User: The target is a DUF6292 domain-containing protein: MTPWEYLRAVAEALEAAGVAVADWRADDDEGWIPFDRARPSAVTWDYDQAGLGWSAQTGWYLLLITSPGRRVSRPLPATATAEPSVVVAAVLDCR

The starting nanobody, numbered sequentially, is: QVQLQESGGGLVQAGGSLRLSCAASGTNFYIFFMGWYRQAPGKEREFVAAISRDGRTNYADSVKGRFTISRDNAKNTVYLQMNSLKPEDTAVYYCAVLALVIPGLKVRDYWGQGTQVTVSS

Structure prediction before any mutation:
């Protein structure tokens, strides 16, 4: 499974679980899934922007951003090869 | 990497208008905010306006009601419409972008080269 296919599978699993996502992007080793703030979602954040980062070396993390540029990164308990359902559970547990 | 191209500065009489533009380009980036800062000679750089990806705007008190920020997400371009210009608005205006870049997954500030705005009385 390519990183692109893996991030797509995670994004689809998030949507299926009611977590609204706006997009997904990947290169060989890294990916990004921004949350969609325009739709109702099972998770919301008191931040201007939020999303999931993925690294083939370090796994999943939550990125939260406020204007004008405060940034918080929190590792998720999901490895870089975690099943999409494991990533979804980790996101929901951060509610 | 993200590159920023600014345009629209110049000389204008007090009470006049100018429109600044800034286009972001590069590969595999995701923009969170675009905006403008300005710096007058001998002063620190100050915030002017910003717009989030979802269109939420924020303005410095000194420009509220006179300046309007907008963006075209398809073109990764931000605009600053500056009306009712005053001599106090004279400064170099810098485009600023907060973006995530892949590879690296780094969230960084990117700055334009600056464009001069001069408001004569």
């Amino acid at each position: 499974m390519t990183p692109w296919e893996y991030l797509r599978a995670v994004a689809e699993a998030l949507e299926a679980a009611g977590v609204a996502v706006a997009d997904w992007r990947a290169d060989d080793d890294e990916g990004w899934i921004p949350f969609d703030r325009a739709r109702p979602s099972a998770v919301t954040w008191d931040y201007d922007q939020a999303g999931l980062g993925w690294s083939a070396q370090t796994g999943w993390y939550l990125l939260l951003i406020t204007s004008p540029g405060r940034r918080v990164s929190r590792p998720l308990p999901a490895t870089a090869t975690a099943e999409p359902s494991v990533v979804v559970a980790a996101v929901l547990d951060c509610r | 990497q993200v590159q920023l191209q600014e345009s629209g500065g110049g000389l204008v009489q007090a009470g006049g208008s100018l429109r600044l533009s800034c286009a972001a380009s590069g590969t595999n980036f995701y923009i969170f905010f675009m905006g403008w800062y300005r710096q007058a000679p001998g002063k620190e750089r100050e915030f002017v306006a910003a717009i989030s990806r979802d269109g939420r705007t924020n303005y410095a008190d000194s420009v509220k009601g006179r300046f309007t920020i907008s963006r075209d997400n398809a073109k990764n371009t931000v605009y600053l419409q500056m009306n009712s210009l005053k001599p106090e608005d004279t400064a170099v205006y810098y485009c600023a972008v907060l973006a995530l870049v892949i590879p690296g997954l780094k969230v960084r500030d990117y700055w334009g080269q600056g464009t001069q705005v001069t408001v004569s009385s």

Expert: All structures and binding outcomes here are model predictions, so experiments might show something different.

User: With binder leucine 100 changed to lysine, does the nanobody become less sticky toward the target?

Expert: Yes, it is predicted to be less sticky. Leu100, in CDR3, rests against target Trp32, and the mutant has no reliable bound structure. A charged side chain probably suits that aromatic surface poorly.

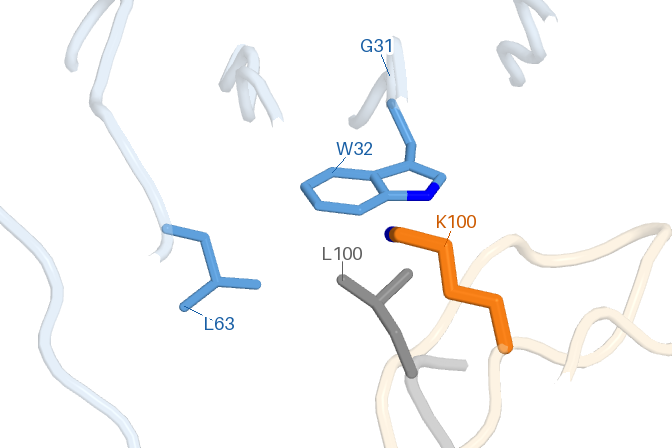
Leucine 100 to lysine near target Trp32, with the old side chain gray, the new one orange and target residues blue. In every panel, a dashed line is a polar contact in that particular model; the discussion ignores those that don't recur across predictions.

User: I'm worried that isoleucine 102 to leucine with proline 103 to isoleucine might wreck binding. Should I be?

Expert: No, predicted binding is about the same, so the baseline stays. In CDR3, Ile102 lies against target Arg25 and Asp27, while Pro103 grazes target Asp27 and Glu30. The mutant's placement is uncertain, so contacts cannot explain the tolerance.

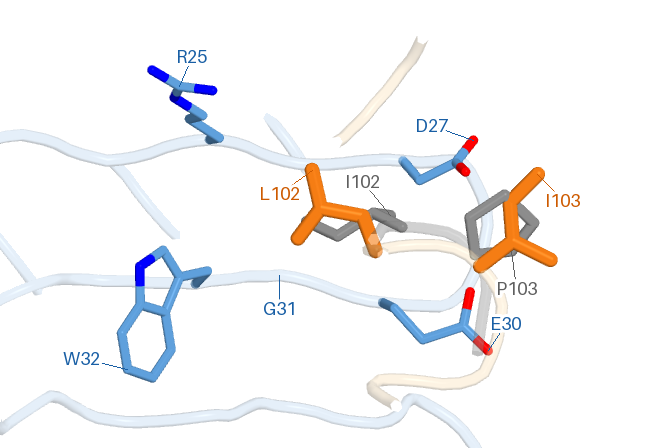
Isoleucine 102 to leucine and proline 103 to isoleucine, near target Arg25, Asp27 and Glu30.

User: True or false: with isoleucine 102 to phenylalanine, the binder no longer binds as well as the baseline.

Expert: False; it is predicted to bind better and becomes the baseline. Phe102 keeps the contacts with target Arg25 and Asp27 and also reaches Trp32. The added packing between aromatic rings plausibly helps.

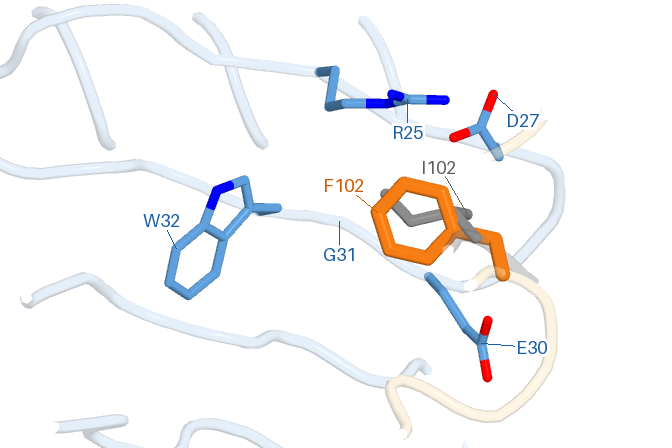
Isoleucine 102 to phenylalanine, near target Arg25, Asp27 and Trp32.

User: Does combining phenylalanine 29 to alanine, arginine 56 to phenylalanine and phenylalanine 102 to leucine make the binder less sticky?

Expert: Yes, far less sticky in the predictions, with no dependable pose. In the baseline, Phe29 in CDR1 makes a backbone hydrogen bond to target Arg25, Arg56 in CDR2 forms a salt bridge with target Asp48, and Phe102 touches target Trp32. Removing the bridge or the aromatic packing could hurt, but their effects cannot be separated.

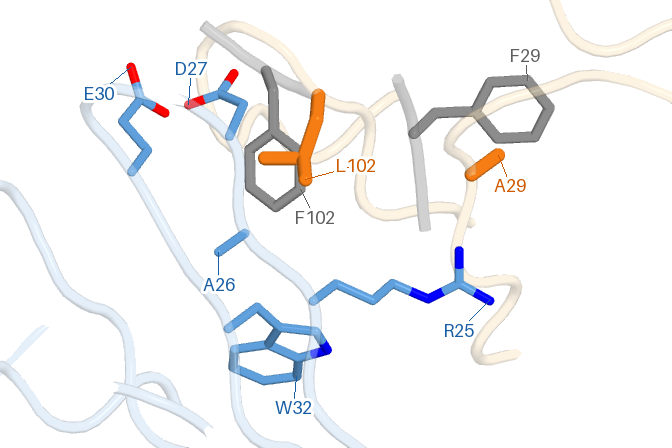
Phenylalanine 102 to leucine and phenylalanine 29 to alanine, near target Arg25, Asp27 and Trp32.

User: Should I worry that leucine 98 to glutamate might ruin binding?

Expert: No, it is expected to enhance binding, and it is carried forward. Leu98 in CDR3 only brushes target Ile65, Gly69 and Arg71, whereas Glu98 settles against Arg71 and forms a salt bridge with it. A poorly used hydrophobic side chain apparently gives way to a useful charge pair.

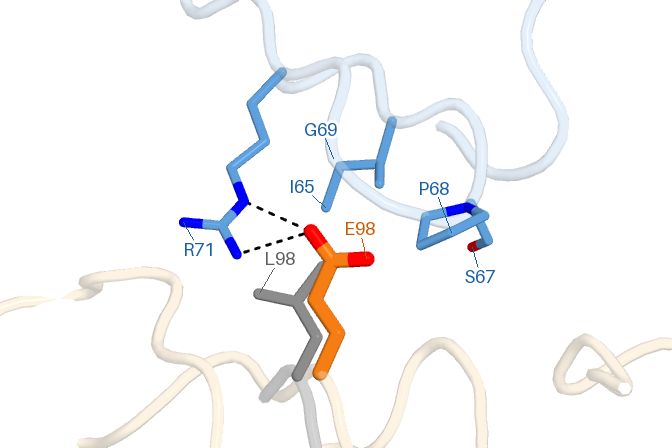
Leucine 98 to glutamate, near target Ile65, Gly69 and Arg71.

User: True or false: proline 103 to glycine leaves binding weaker than the baseline's.

Expert: False; modelled binding is about equal, and Pro103 stays. Proline skims target Glu30, while glycine makes a backbone hydrogen bond to it, as binder Leu105 now does too. Greater loop flexibility may offset those gains.

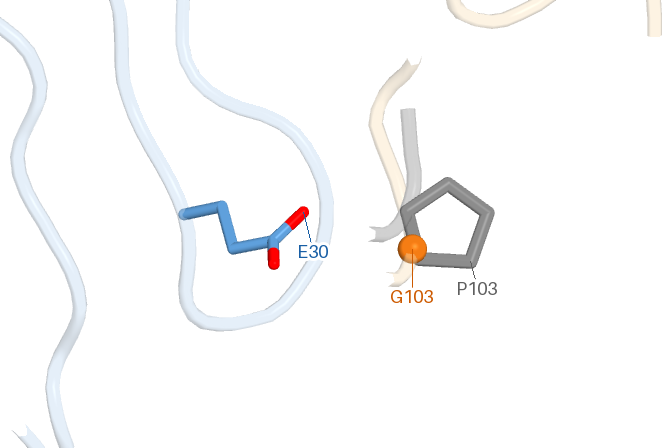
Proline 103 to glycine, near target Glu30.

User: With phenylalanine 29 to arginine, does the binder lose stickiness?

Expert: Yes, the predicted loss is large. Phe29 bonds through its backbone to target Arg25, and the mutant cannot be placed reliably. That backbone bond alone does not explain a side-chain preference, though a positive charge near Arg25 may be repelled.

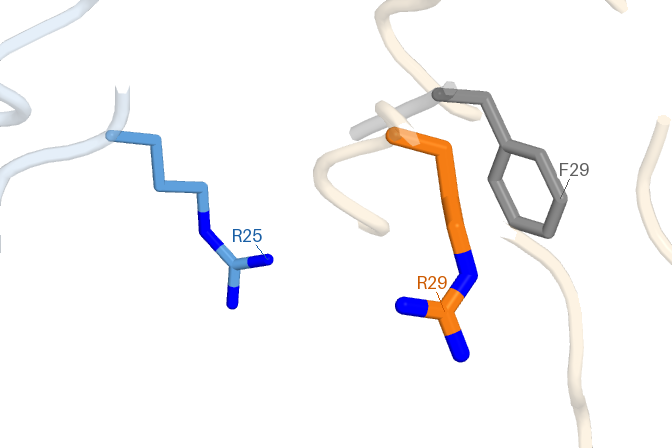
Phenylalanine 29 to arginine, near target Arg25.

User: I'm worried about aspartate 54 to threonine together with leucine 105 to methionine. Should I be?

Expert: No, computed binding improves, and both join the baseline. In CDR2, Asp54 hydrogen-bonds to target Gln49; Thr54 bonds to target Asp48 instead, and binder Ser52 gains a bond there too. Removing a negative charge near Asp48 may help. In CDR3, Met105 keeps leucine's contact with target Glu30 but loses Trp54 and Tyr61. Neither substitution can be credited alone.

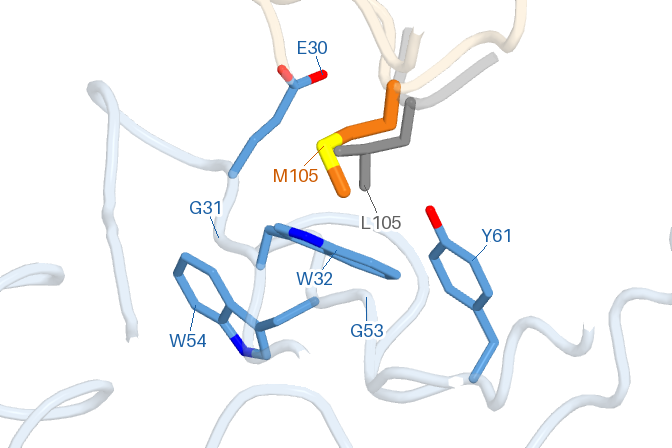
Leucine 105 to methionine, near target Glu30, Trp54 and Tyr61.

User: True or false: valine 101 to isoleucine, phenylalanine 102 to isoleucine and proline 103 to alanine together weaken binding.

Expert: False; predicted binding is better, making this the baseline. Binder position 101 has no stable contact before or after, and Ala103 touches the target only lightly. Ile102 keeps target Arg25 and Trp32 and adds Ala26 and Glu30, while binder Asn28 gains a hydrogen bond to the Ala26 backbone. Since phenylalanine beats isoleucine in the starting loop, the preference at 102 may depend on its neighbours.

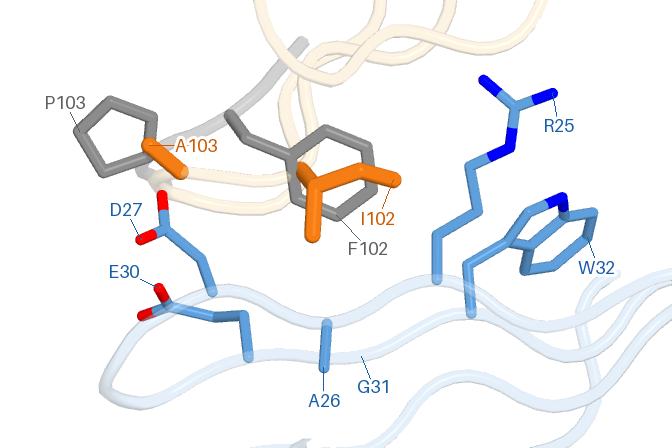
Phenylalanine 102 to isoleucine and proline 103 to alanine, near target Arg25, Ala26, Glu30 and Trp32.

User: Does tyrosine 30 to lysine make the binder less sticky?

Expert: Yes, it is predicted to be much less sticky. Tyr30 in CDR1 lies against target Trp32 and Pro34, and no trustworthy pose emerges with lysine. A flexible, charged chain probably cannot replace tyrosine against those rings.

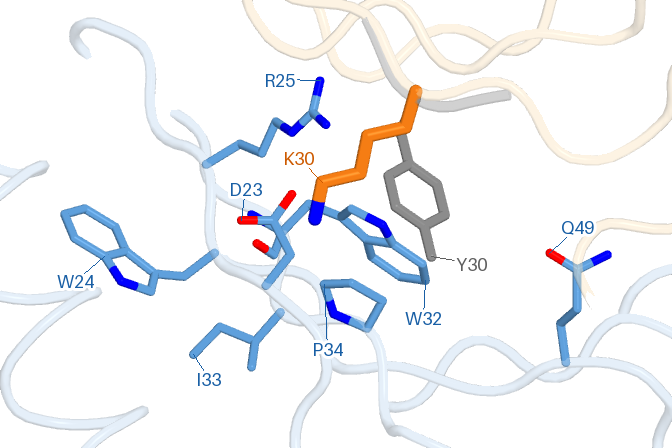
Tyrosine 30 to lysine, laid onto the baseline's pose, near target Trp32 and Pro34.

User: Should I fear for binding with phenylalanine 33 to glutamine?

Expert: Yes, binding is predicted to worsen sharply. Phe33 in CDR1 covers target Ile65, Ser67 and Pro68, whereas Gln33 just grazes Ser67. Binder Phe29 and Phe32 also lose their backbone hydrogen bonds to the target, suggesting that the ring helps seat the whole loop.

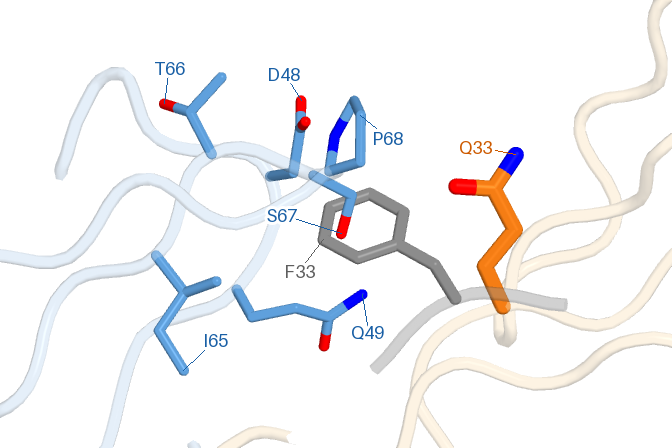
Phenylalanine 33 to glutamine, near target Ile65, Ser67 and Pro68.

User: True or false: with tyrosine 30 to phenylalanine, the binder falls short of the baseline.

Expert: True, modelled binding is far weaker. Phe30 still meets target Trp32 and Pro34, so local packing does not explain it. Elsewhere, binder Ser52 and Thr54 lose their bonds to target Asp48, and binder Phe33 leaves target Ile65. The tyrosine hydroxyl may help position the binder.

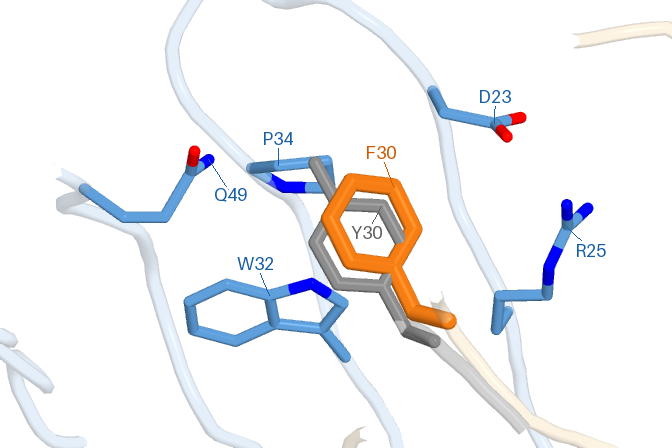
Tyrosine 30 to phenylalanine, near target Trp32 and Pro34.

User: Is the binder less sticky with phenylalanine 32 to tryptophan, threonine 54 to lysine and valine 107 to tryptophan?

Expert: Yes, far less by prediction, and its pose is unresolved. In the baseline, binder Phe32 nestles among target Trp32, Gln49, Leu63 and Ile65, binder Thr54 bonds to target Asp48, and binder Val107 touches target Arg71. Larger side chains may crowd these sites, but no single substitution can be blamed.

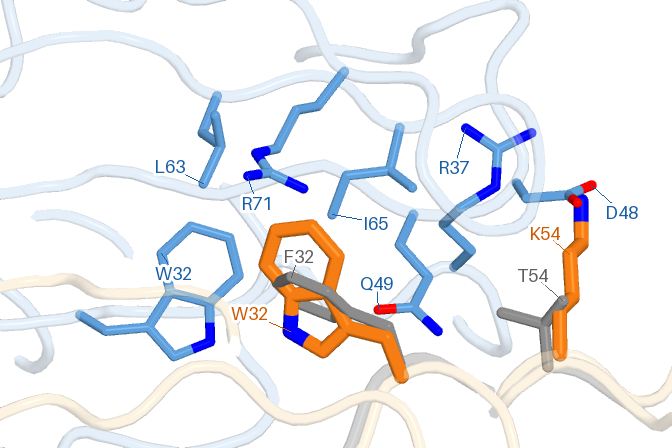
Phenylalanine 32 to tryptophan and threonine 54 to lysine, near target Trp32, Asp48, Gln49 and Leu63.

User: I'm worried glycine 104 to alanine might spoil binding. Should I be?

Expert: No, it seems to leave predicted binding alone, and the baseline keeps glycine. The backbone hydrogen bond from this CDR3 position to target Glu30 fades to a light touch. Binder Ala103 gains packing against target Asp27, which may compensate.

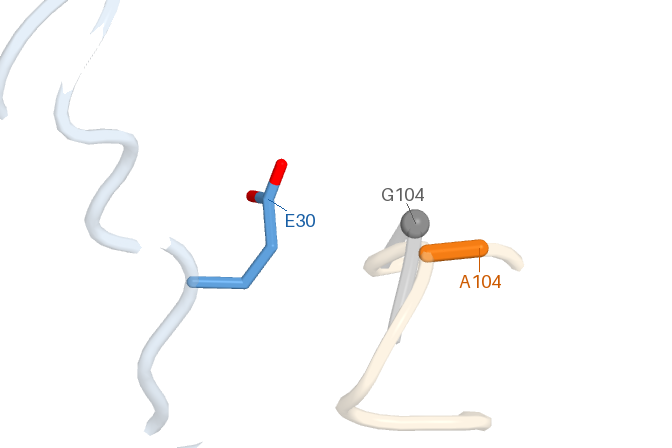
Glycine 104 to alanine, near target Glu30.

User: True or false: the phenylalanine 33 to tryptophan mutant binds less well than the baseline.

Expert: True, it is predicted to bind far less well. Trp33 retains target Ser67 and Pro68 but loses Ile65. Glutamine loses that contact too, so the site seems to need phenylalanine's particular hydrophobic shape.

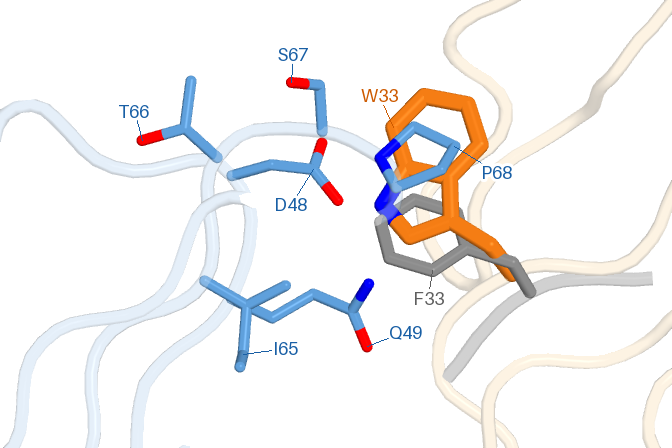
Phenylalanine 33 to tryptophan, near target Ile65, Ser67 and Pro68.

User: Does stickiness drop with arginine 53 to glutamine?

Expert: Yes, the computed drop is large. Arg53 in CDR2 sits near target Arg25, so removing its charge might look helpful. Yet Gln53 scarcely reaches target Gln49, binder Ser52 and Thr54 release target Asp48, and binder Phe33 loses target Ile65. Arginine may support the loop's arrangement indirectly.

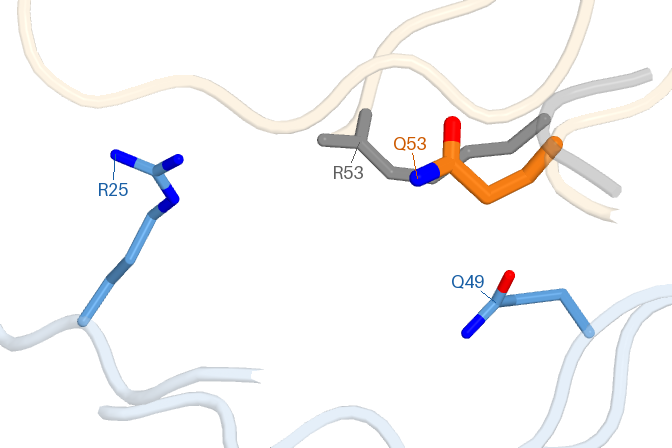
Arginine 53 to glutamine, near target Arg25 and Gln49.

User: Is serine 52 to tyrosine a reason to worry about binding?

Expert: Yes, binding is expected to worsen greatly. Ser52 hydrogen-bonds to target Asp48, while Tyr52 merely brushes target Ser67. Binder Phe33 also loses target Ile65 and Ser67, as though the bulky ring disturbs nearby packing.

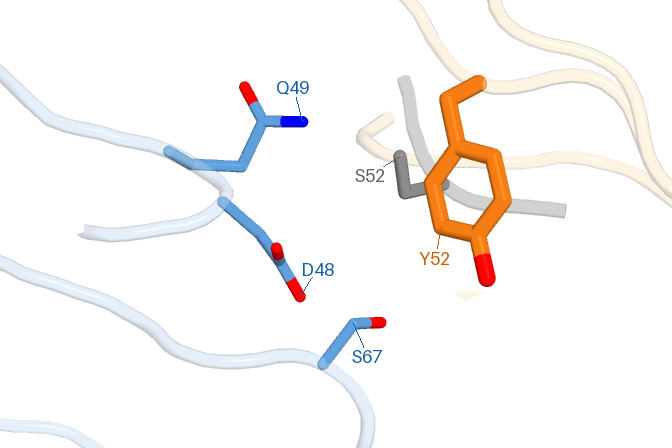
Serine 52 to tyrosine, near target Asp48, Gln49 and Ser67.

User: True or false: serine 52 to aspartate plus isoleucine 102 to leucine weakens binding.

Expert: True, predicted binding is much weaker. Asp52 loses serine's bond to target Asp48, possibly through charge repulsion. Leu102 keeps target Arg25 and Ala26 but gives up Glu30 and Trp32. Either substitution, or both, could be responsible.

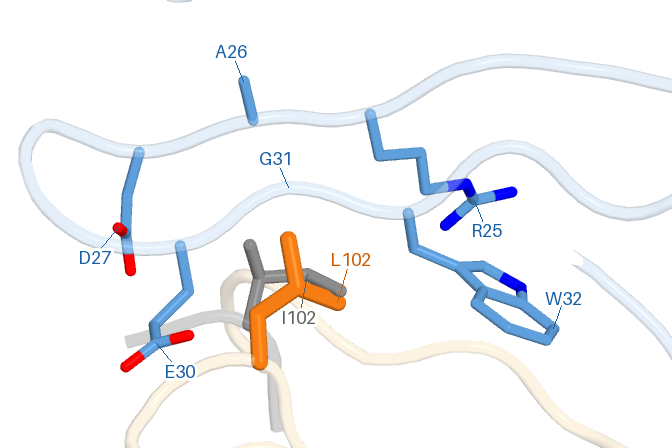
Isoleucine 102 to leucine, near target Arg25, Ala26, Glu30 and Trp32.

User: With asparagine 28 to aspartate, tyrosine 30 to phenylalanine and methionine 105 to leucine, is the binder less sticky?

Expert: Yes, far less in the predictions, with no convincing bound arrangement. In the baseline, Asn28 bonds to the backbone of target Ala26, Tyr30 meets target Trp32 and Pro34, and Met105 lies along target Glu30, Gly31 and Trp32. Phe30 is damaging alone and may suffice here, leaving the other substitutions' effects unclear.

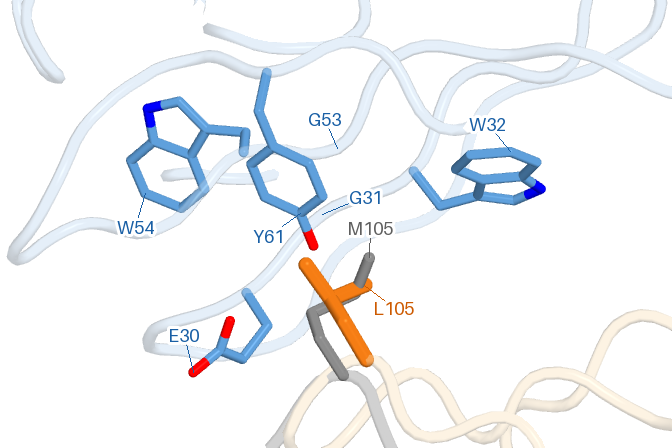
Methionine 105 to leucine, near target Glu30, Gly31 and Trp32.

User: Which design is best overall?

Expert: The current baseline, which has a confidently modelled interface and far better predicted binding than the start. It carries aspartate 54 to threonine, leucine 98 to glutamate, valine 101 to isoleucine, proline 103 to alanine and leucine 105 to methionine, with position 102 back at isoleucine.

Its sequence is: QVQLQESGGGLVQAGGSLRLSCAASGTNFYIFFMGWYRQAPGKEREFVAAISRTGRTNYADSVKGRFTISRDNAKNTVYLQMNSLKPEDTAVYYCAVEALIIAGMKVRDYWGQGTQVTVSS

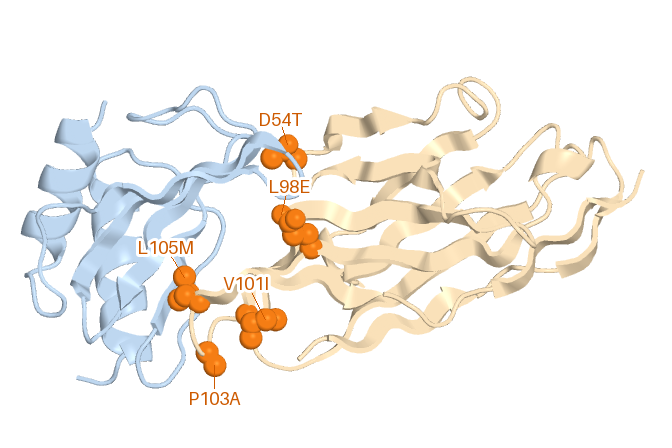
The final complex, with the target pale blue, the binder pale orange and side chains that differ from the start as orange spheres.

User: What does this target want from a binder?

Expert: The predictions favor hydrophobic packing around target Trp32, supplied by binder Tyr30, Phe32, Leu100, Ile102 and Met105, with binder Phe33 covering target Ile65, Ser67 and Pro68. Around that core, they favor binder Glu98 opposite target Arg71, and the small hydroxyl side chains of binder Ser52 and Thr54, along with positive Arg56, facing target Asp48. Binder positions 103 and 104 tolerate the small residues tried.

They disfavor positive charge at binder positions 29, 30 and 100, bulk at 52, and glutamine at 33 or 53. Even swapping one aromatic for another is predicted to be costly at 30 and 33, so those positions are best kept as tyrosine and phenylalanine, respectively.